A glycine near the end of a helix marks this site on UPF0340 protein BHW29_04960 from Clostridia. With no side chain, it lets a binder lie close against the target backbone.

Target: MFDEAQRETLRTEINRILNEAVGALMDAGHLESGSVIVLGCSTSEITGARIGKGSVPELGEIVAEAMLAACKGHGVHAAFQCCEHLNRGIVVEKAVLKELGLTQVRAIPQPKAGGSVPAAAWKKMEKPALAVSIQADAAIDIGDTLVGMHIRPVAVPLRISTSHVGHANLVMAYSRLPYIGGARAVYTE

Starting 64-residue minibinder: SLSEEEKEEIKKILRKIIMILSNIAINLYEATKTEPKNAEKYQKIIEILWEIQKILRKIIRELD

Here is the predicted structure of the unmutated complex.
């Protein structure tokens, strides 16, 4: 259970962690303007099993705001993975969906069907849309959501000094170009 | 000539500056929500901050 002071501490901590994570991905992954970072987050994993019974109702809001702010601070696009109830579809701004040529699907994520973070992101975006899939330039996983399935191969793990958000594991990766192979492949002149 | 330790210290400083600029951009972005009459001005400043970040990242890459 979280009181108002605990909520503000958590908000400050999550903002700090996500800003650092996005910055690290920008650097290590050589991300640039127009890059997309996908977030998968389980708020129940952040709070743990016992804490989940008295969970902060706005934790999904806190995480979504922090991710949108961090991406805005670094000039990249945020994307949000839904839960399996929506086939792990991807919440993005409609402009991003159009720019990348993503296939749009119809559903509006809800806390109980999509997840609290994607539902909050939907409400906070200018023109939200749900894409069937994405090949993102990088990913942030808070709570073992398997968000890595959305990284454009080849996924390269990245660690920062922070390894958890609350009780949830923090795992990150960026995309590198794959090698094309075969006995006769030439990689240099 | 710069040692590898000197290069890493310069990169560390440049990354700190990038994080400061990101935090300023975030603060301006939040201000656009409460000050609509200033939103266009703040967005222009945010875009300048992004350009500065891009330049600093280029310097980091040149040190590699």
């Amino acid at each position: 259970m979280f009181d108002e002071a605990q909520r503000e501490t958590l908000r400050t901590e999550i903002n700090r962690i996500l800003n650092e994570a996005v910055g690290a991905l920008m650097d290590a992954g050589h991300l640039e303007s127009g890059s997309v970072i996908v977030l998968g987050c389980s708020t129940s994993e952040i709070t743990g099993a016992r804490i989940g019974k008295g969970s902060v109702p706005e934790l999904g809001e806190i995480v979504a705001e922090a991710m949108l702010a961090a991406c805005k601070g670094h000039g990249v696009h945020a994307a949000f993975q839904c839960c399996e109830h929506l086939n792990r579809g991807i919440v993005v701004e409609k402009a991003v969906l159009k720019e990348l040529g993503l296939t749009q699907v119809r559903a509006i994520p809800q806390p109980k069907a999509g997840g609290s973070v994607p539902a909050a992101a939907w409400k906070k975006m200018e023109k939200p849309a749900l894409a069937v899939s994405i090949q993102a330039d990088a990913a942030i996983d808070i709570g073992d959501t398997l968000v890595g399935m959305h990284i454009r191969p080849v996924a390269v793990p990245l660690r920062i000094s922070t390894s958890h958000v609350g009780h949830a594991n923090l795992v990150m990766a960026y995309s590198r170009l794959p090698y094309i192979g075969g006995a006769r492949a030439v990689y240099t002149e | 000539s710069l040692s590898e330790e000197e290069k890493e210290e310069i990169k560390k400083i440049l990354r700190k500056i990038i994080m400061i600029l990101s935090n300023i951009a975030i603060n301006l972005y939040e201000a656009t929500k409460t000050e609509p009459k200033n939103a266009e001005k703040y967005q222009k400043i945010i875009e300048i901050l992004w350009e500065i970040q891009k330049i600093l990242r280029k310097i980091i890459r040149e040190l590699d």

All structures and effects on binding are computed estimates, presumably reasonable but not measured.

On binder helix 1, S22, A25 and I26 surround target G73, S22 and N23 hydrogen-bond to target N19, and Y29 rests against target K72. Helix 2 contributes W50, Q53, R57 and R61. Each mutant is made from and compared with the baseline, the best design so far, and its substitutions are kept only where stated.

## Mutant 1

R15→H + S22→H is predicted to be strongly unfavorable for binding. In the baseline, R15 forms a salt bridge with target D27, and S22 hydrogen-bonds to target N19 and H74. The mutant cannot be placed reliably; lost charge or crowding near target G73 could be responsible.

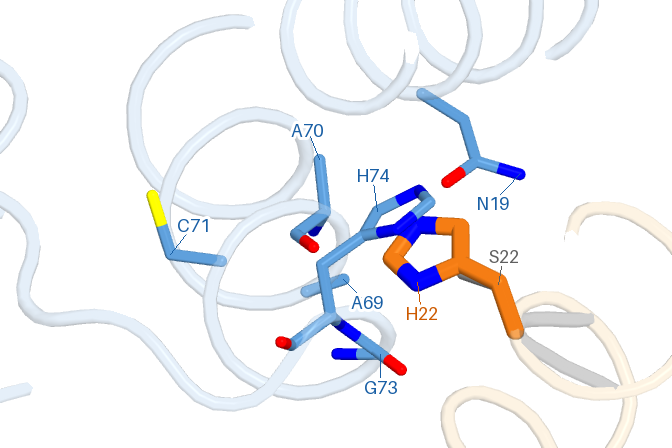
S22→H overlaid on the baseline pose, with the old side chain gray, the new one orange and target residues, including N19, G73 and H74, blue. Only one of the repeated predictions is pictured each time, with dashes for its possible hydrogen bonds; the text goes by what most predictions agree on, which may be fewer bonds.

## Mutant 2

The I26→G + I60→V variant shows poorer predicted binding. Glycine gives up most of the isoleucine's packing against target A69 and G73, and new contacts from binder Y29 to target L68 and A69 apparently do not compensate. Either residue at position 60 only grazes target D27.

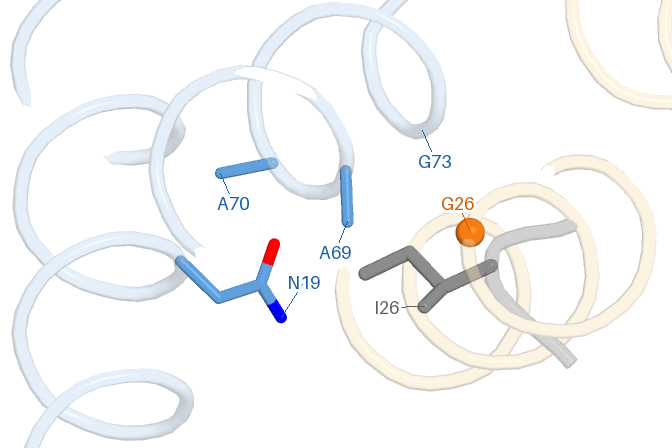
I26→G beside target N19, A69, A70 and G73.

## Mutant 3

For S22→P + R61→H, predicted binding moves downward. Proline stays against target G73 and H74 but lacks the hydroxyl that bonded to N19 and H74. Binder N23 and R57 also lose hydrogen bonds, while H61 retains contact with target H30. The thinner polar network is a plausible cause.

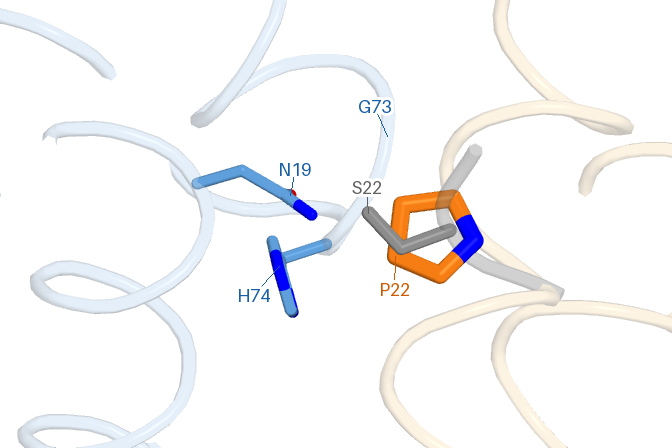
S22→P beside target N19, G73 and H74.

## Mutant 4

I26→E + R61→K is expected to be highly unfavorable for binding. No dependable complex emerges. A carboxylate probably suits target A69 and G73 poorly compared with isoleucine, although the change at R61, which lay against target H30, may also matter.

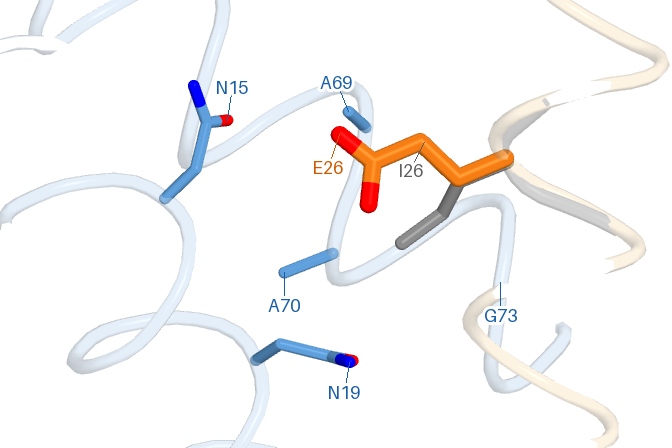
I26→E overlaid on the baseline pose near target N19, A69 and G73.

## Mutant 5

The Y29→R + R61→Q variant shows poorer modelled binding. R29 keeps the contact with target K72 and adds a salt bridge to E65, while Q61 gains a hydrogen bond to target H30. However, binder E30 now lies near target E65, and repulsion between them may offset the gains.

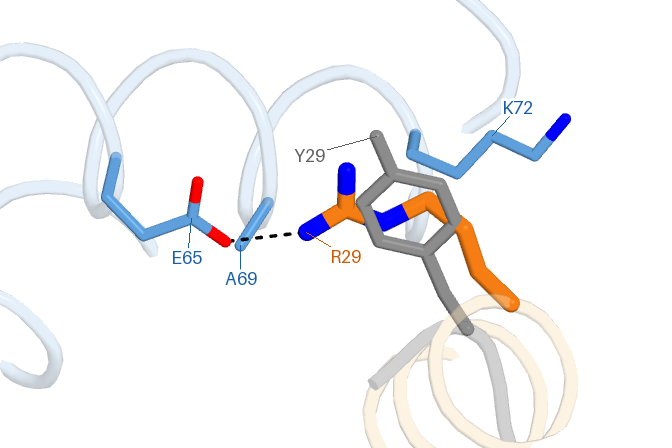
Y29→R beside target E65, A69 and K72.

## Mutant 6

With I26→W + I60→V, predicted binding moves upward, and this mutant becomes the baseline. W26 covers target A69 and K72, where isoleucine met A69 and G73; V60 remains peripheral. New hydrogen bonds join binder Y29 to target E126, binder W50 to the target G73 backbone, and the binder M19 backbone to target N19. Binder S22 and R57 lose theirs to target H74. Mutant 2 shares I60→V, so the difference points to tryptophan, whose broad ring presumably fits this helical surface well.

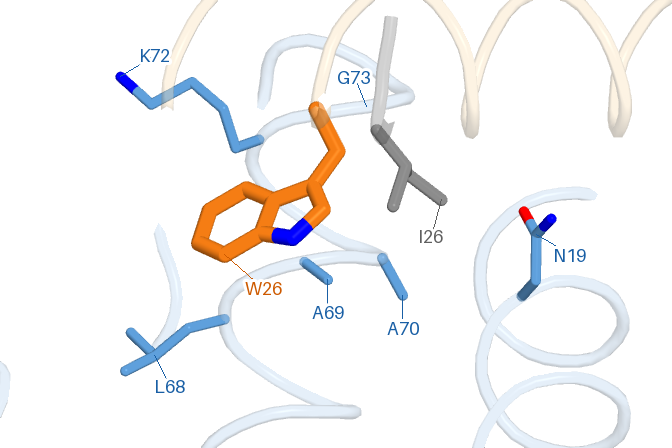
I26→W beside target L68, A69, K72 and G73.

## Mutant 7

Q53→N + R61→L is predicted to be very unfavorable for binding. In the new baseline, Q53 hydrogen-bonds to the target G73 backbone, and R61 pairs with target D27 while touching H30. The mutant's placement is uncertain, but asparagine may be too short, and leucine cannot form a salt bridge.

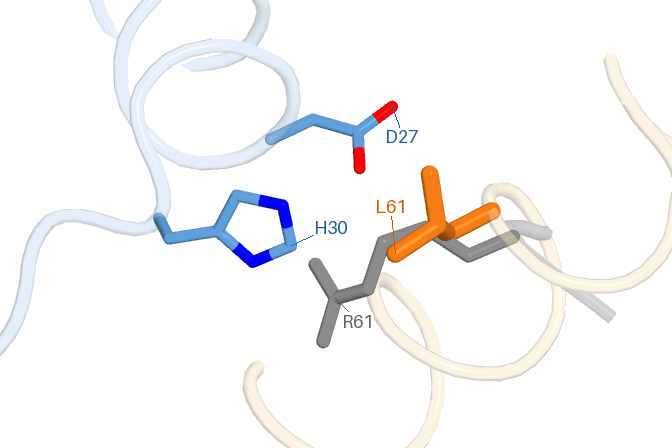
R61→L overlaid on the baseline pose near target D27 and H30.

## Mutant 8

The Y29→D + W50→I variant shows much poorer computed binding. D29 trades the hydrogen bond to target E126 for a salt bridge with K72. W50 bonded to the backbone of target K72 and G73 and lay across K72, H74 and G75, whereas isoleucine retains only G75. The bridge from binder R61 to target D27 also disappears. These losses seem to outweigh the new ion pair.

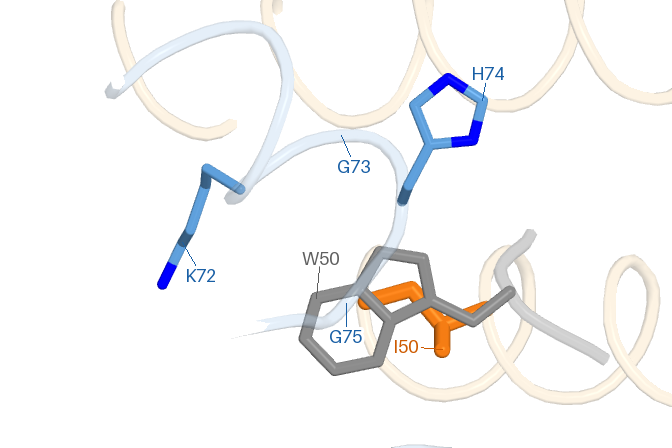
W50→I beside target K72, G73, H74 and G75.

## Mutant 9

For M19→R + W26→V, the predicted direction of binding is downward. M19 lay against target N19 and E20, but arginine scarcely reaches N19. Valine keeps target A69 and loses K72, and binder N23 and A25 lose their contacts too. Reduced packing along helix 1 is a likely explanation, despite new bonds from binder R57 to target D27 and H74.

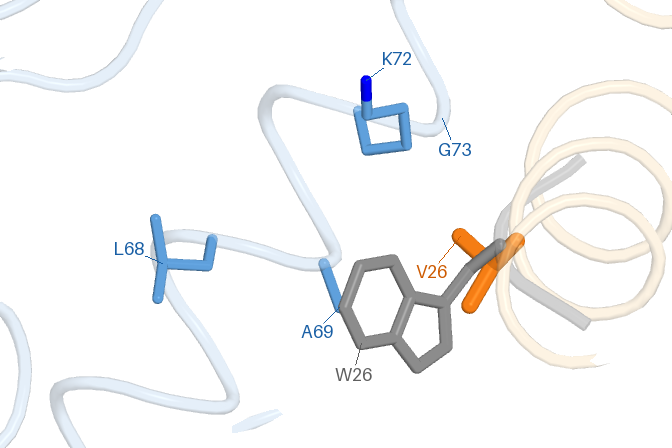
W26→V beside target L68, A69, K72 and G73.

## Mutant 10

Y29→F + Q53→G is computed to be strongly unfavorable for binding. The substitutions remove the hydroxyl that bonded to target E126 and the amide that bonded to the target G73 backbone. Either loss may count, and no trustworthy structure is available to distinguish them.

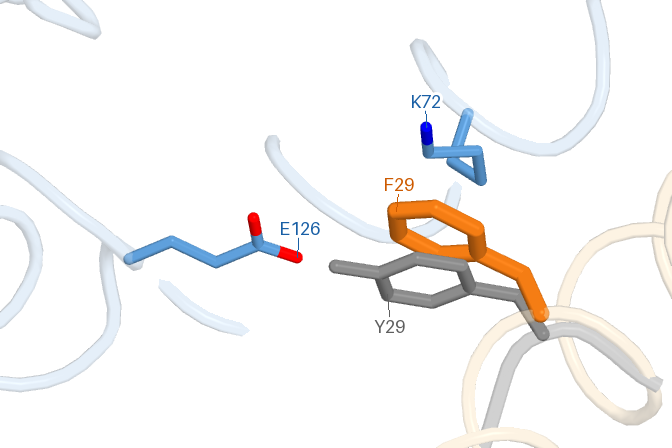
Y29→F overlaid on the baseline pose near target K72 and E126.

## Mutant 11

The Q53→K + R61→K variant shows far poorer predicted binding. Its position on the target is unresolved. Lysine preserves the charge at position 61, but may reproduce neither arginine's geometry at target D27 and H30 nor glutamine's fit at target G73.

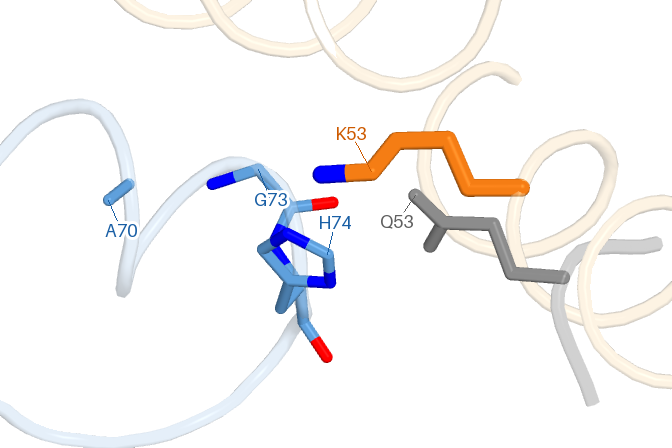
Q53→K beside target A70, G73 and H74.

## Mutant 12

With Y29→F + Q53→N, expected binding falls sharply. No reliable arrangement is found. Unlike mutant 10, this one keeps an amide at position 53, without rescue. Glutamine's reach toward target G73 may be needed, although the missing hydroxyl for target E126 could also explain both results.

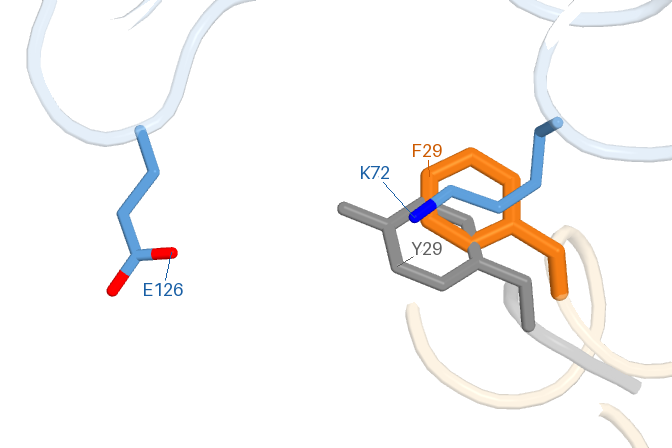
Y29→F beside target K72 and E126.

## Mutant 13

Y29→E + Q53→N is predicted to be highly unfavorable for binding. The complex is again uncertain. Glutamate could be repelled by target E126, the tyrosine's former partner. Every mutant replacing binder Q53 fares badly, suggesting that its bond to target G73 matters, but each carries another substitution.

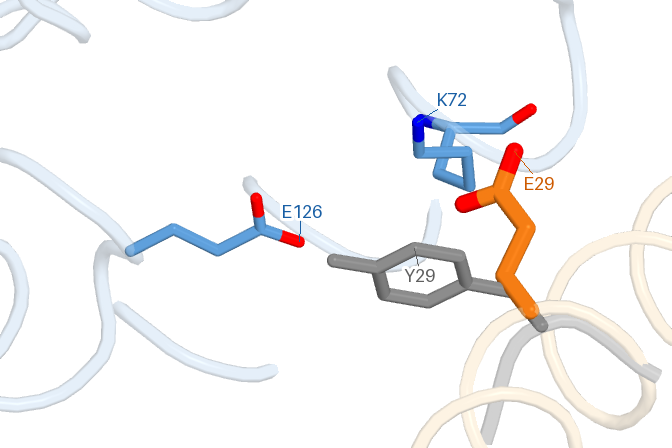
Y29→E overlaid on the baseline pose near target K72 and E126.

## Mutant 14

The A25→N + W50→Q variant shows much poorer modelled binding. N25 stays against target G73 and adds a hydrogen bond to its backbone. Q50 keeps the bond to the target K72 backbone and contact with G75, but loses the G73 bond and the packing against K72 and H74. Binder R61 also loses its bridge to target D27. As in mutant 8, added polar contacts appear unable to replace the indole ring.

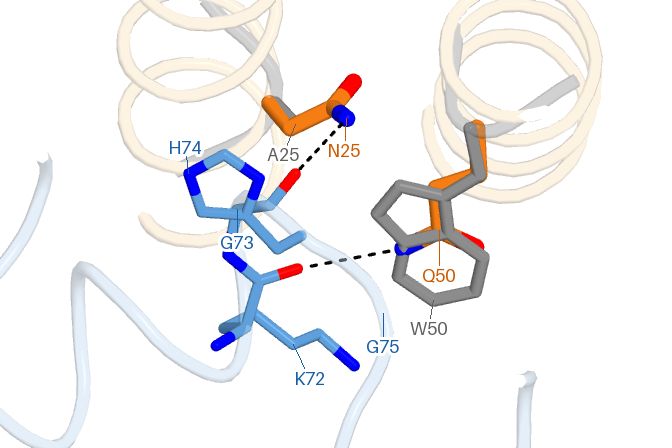
A25→N + W50→Q beside target K72, G73, H74 and G75.

## Mutant 15

With K12→E + E30→L, predicted binding rises, and both substitutions enter the baseline. Neither position contacts the target consistently, before or after, so direct contacts do not explain the result. Binder K33 gains a salt bridge with target E126, perhaps an indirect effect that cannot be assigned to either substitution.

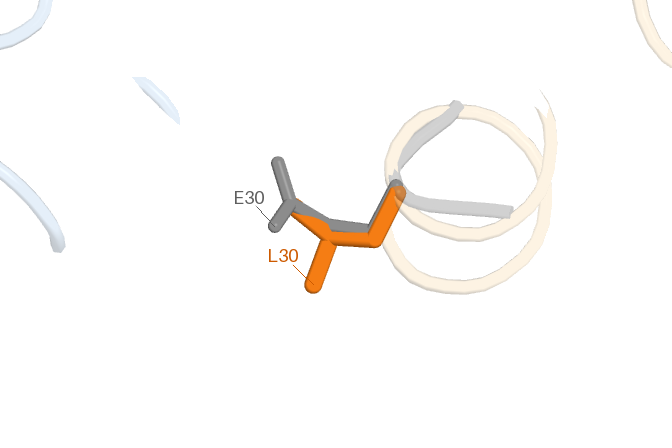
E30→L, with no target residue near enough to be drawn.

## Mutant 16

W50→E + R57→Y is expected to be strongly unfavorable for binding. In the baseline, W50 spans target K72 to G75, and R57 lies along target M26 and D27. The mutant has no credible placement. A carboxylate cannot donate hydrogen bonds to backbone carbonyls, and tyrosine removes a positive charge near target D27; both may contribute.

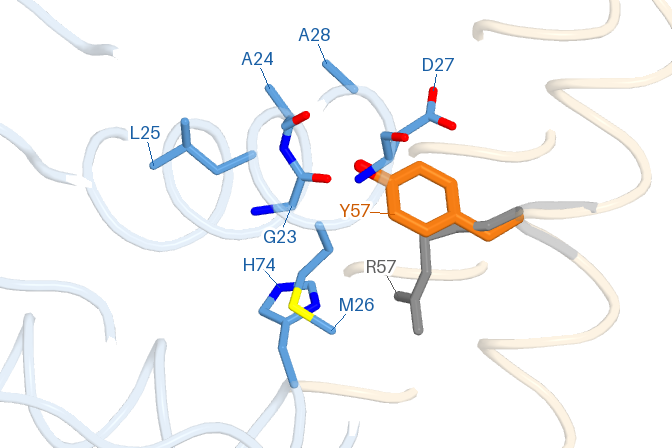
R57→Y overlaid on the baseline pose near target M26, D27 and H74.

## Final design and site preferences

The best design is mutant 15, which carries K12→E + I26→W + E30→L + I60→V relative to the start. Its predicted binding is far better than the starting design's, and its interface is modelled with confidence.

Final sequence: SLSEEEKEEIKEILRKIIMILSNIAWNLYLATKTEPKNAEKYQKIIEILWEIQKILRKIVRELD

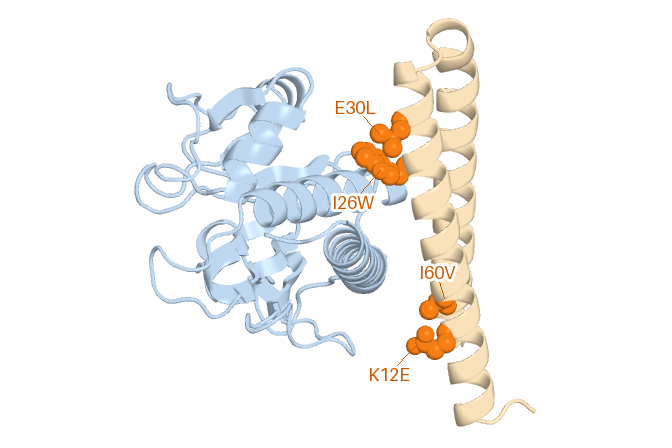
The final complex, with the target pale blue, the binder pale orange and side chains that differ from the start as orange spheres.

The predictions favor large aromatic side chains around the end of the target helix: W26 over target L68, A69 and K72, Y29 against target K72 with its hydroxyl reaching E126, and W50 across target K72 to G75. They also favor glutamine at position 53, bonded to the target G73 backbone. Small S22 and A25 sit close to that glycine, while binder M19, S22 and N23 engage target N19. At the edges, basic side chains meet acidic ones, with binder K33 at target E126 and binder R57 and R61 at target D27.

The predictions disfavor small or acidic residues at position 26, histidine or proline at 22, and replacement of Y29, W50, Q53 or R61, even when new polar contacts form. Because all substitutions are tested in pairs, these preferences for individual positions remain inferences.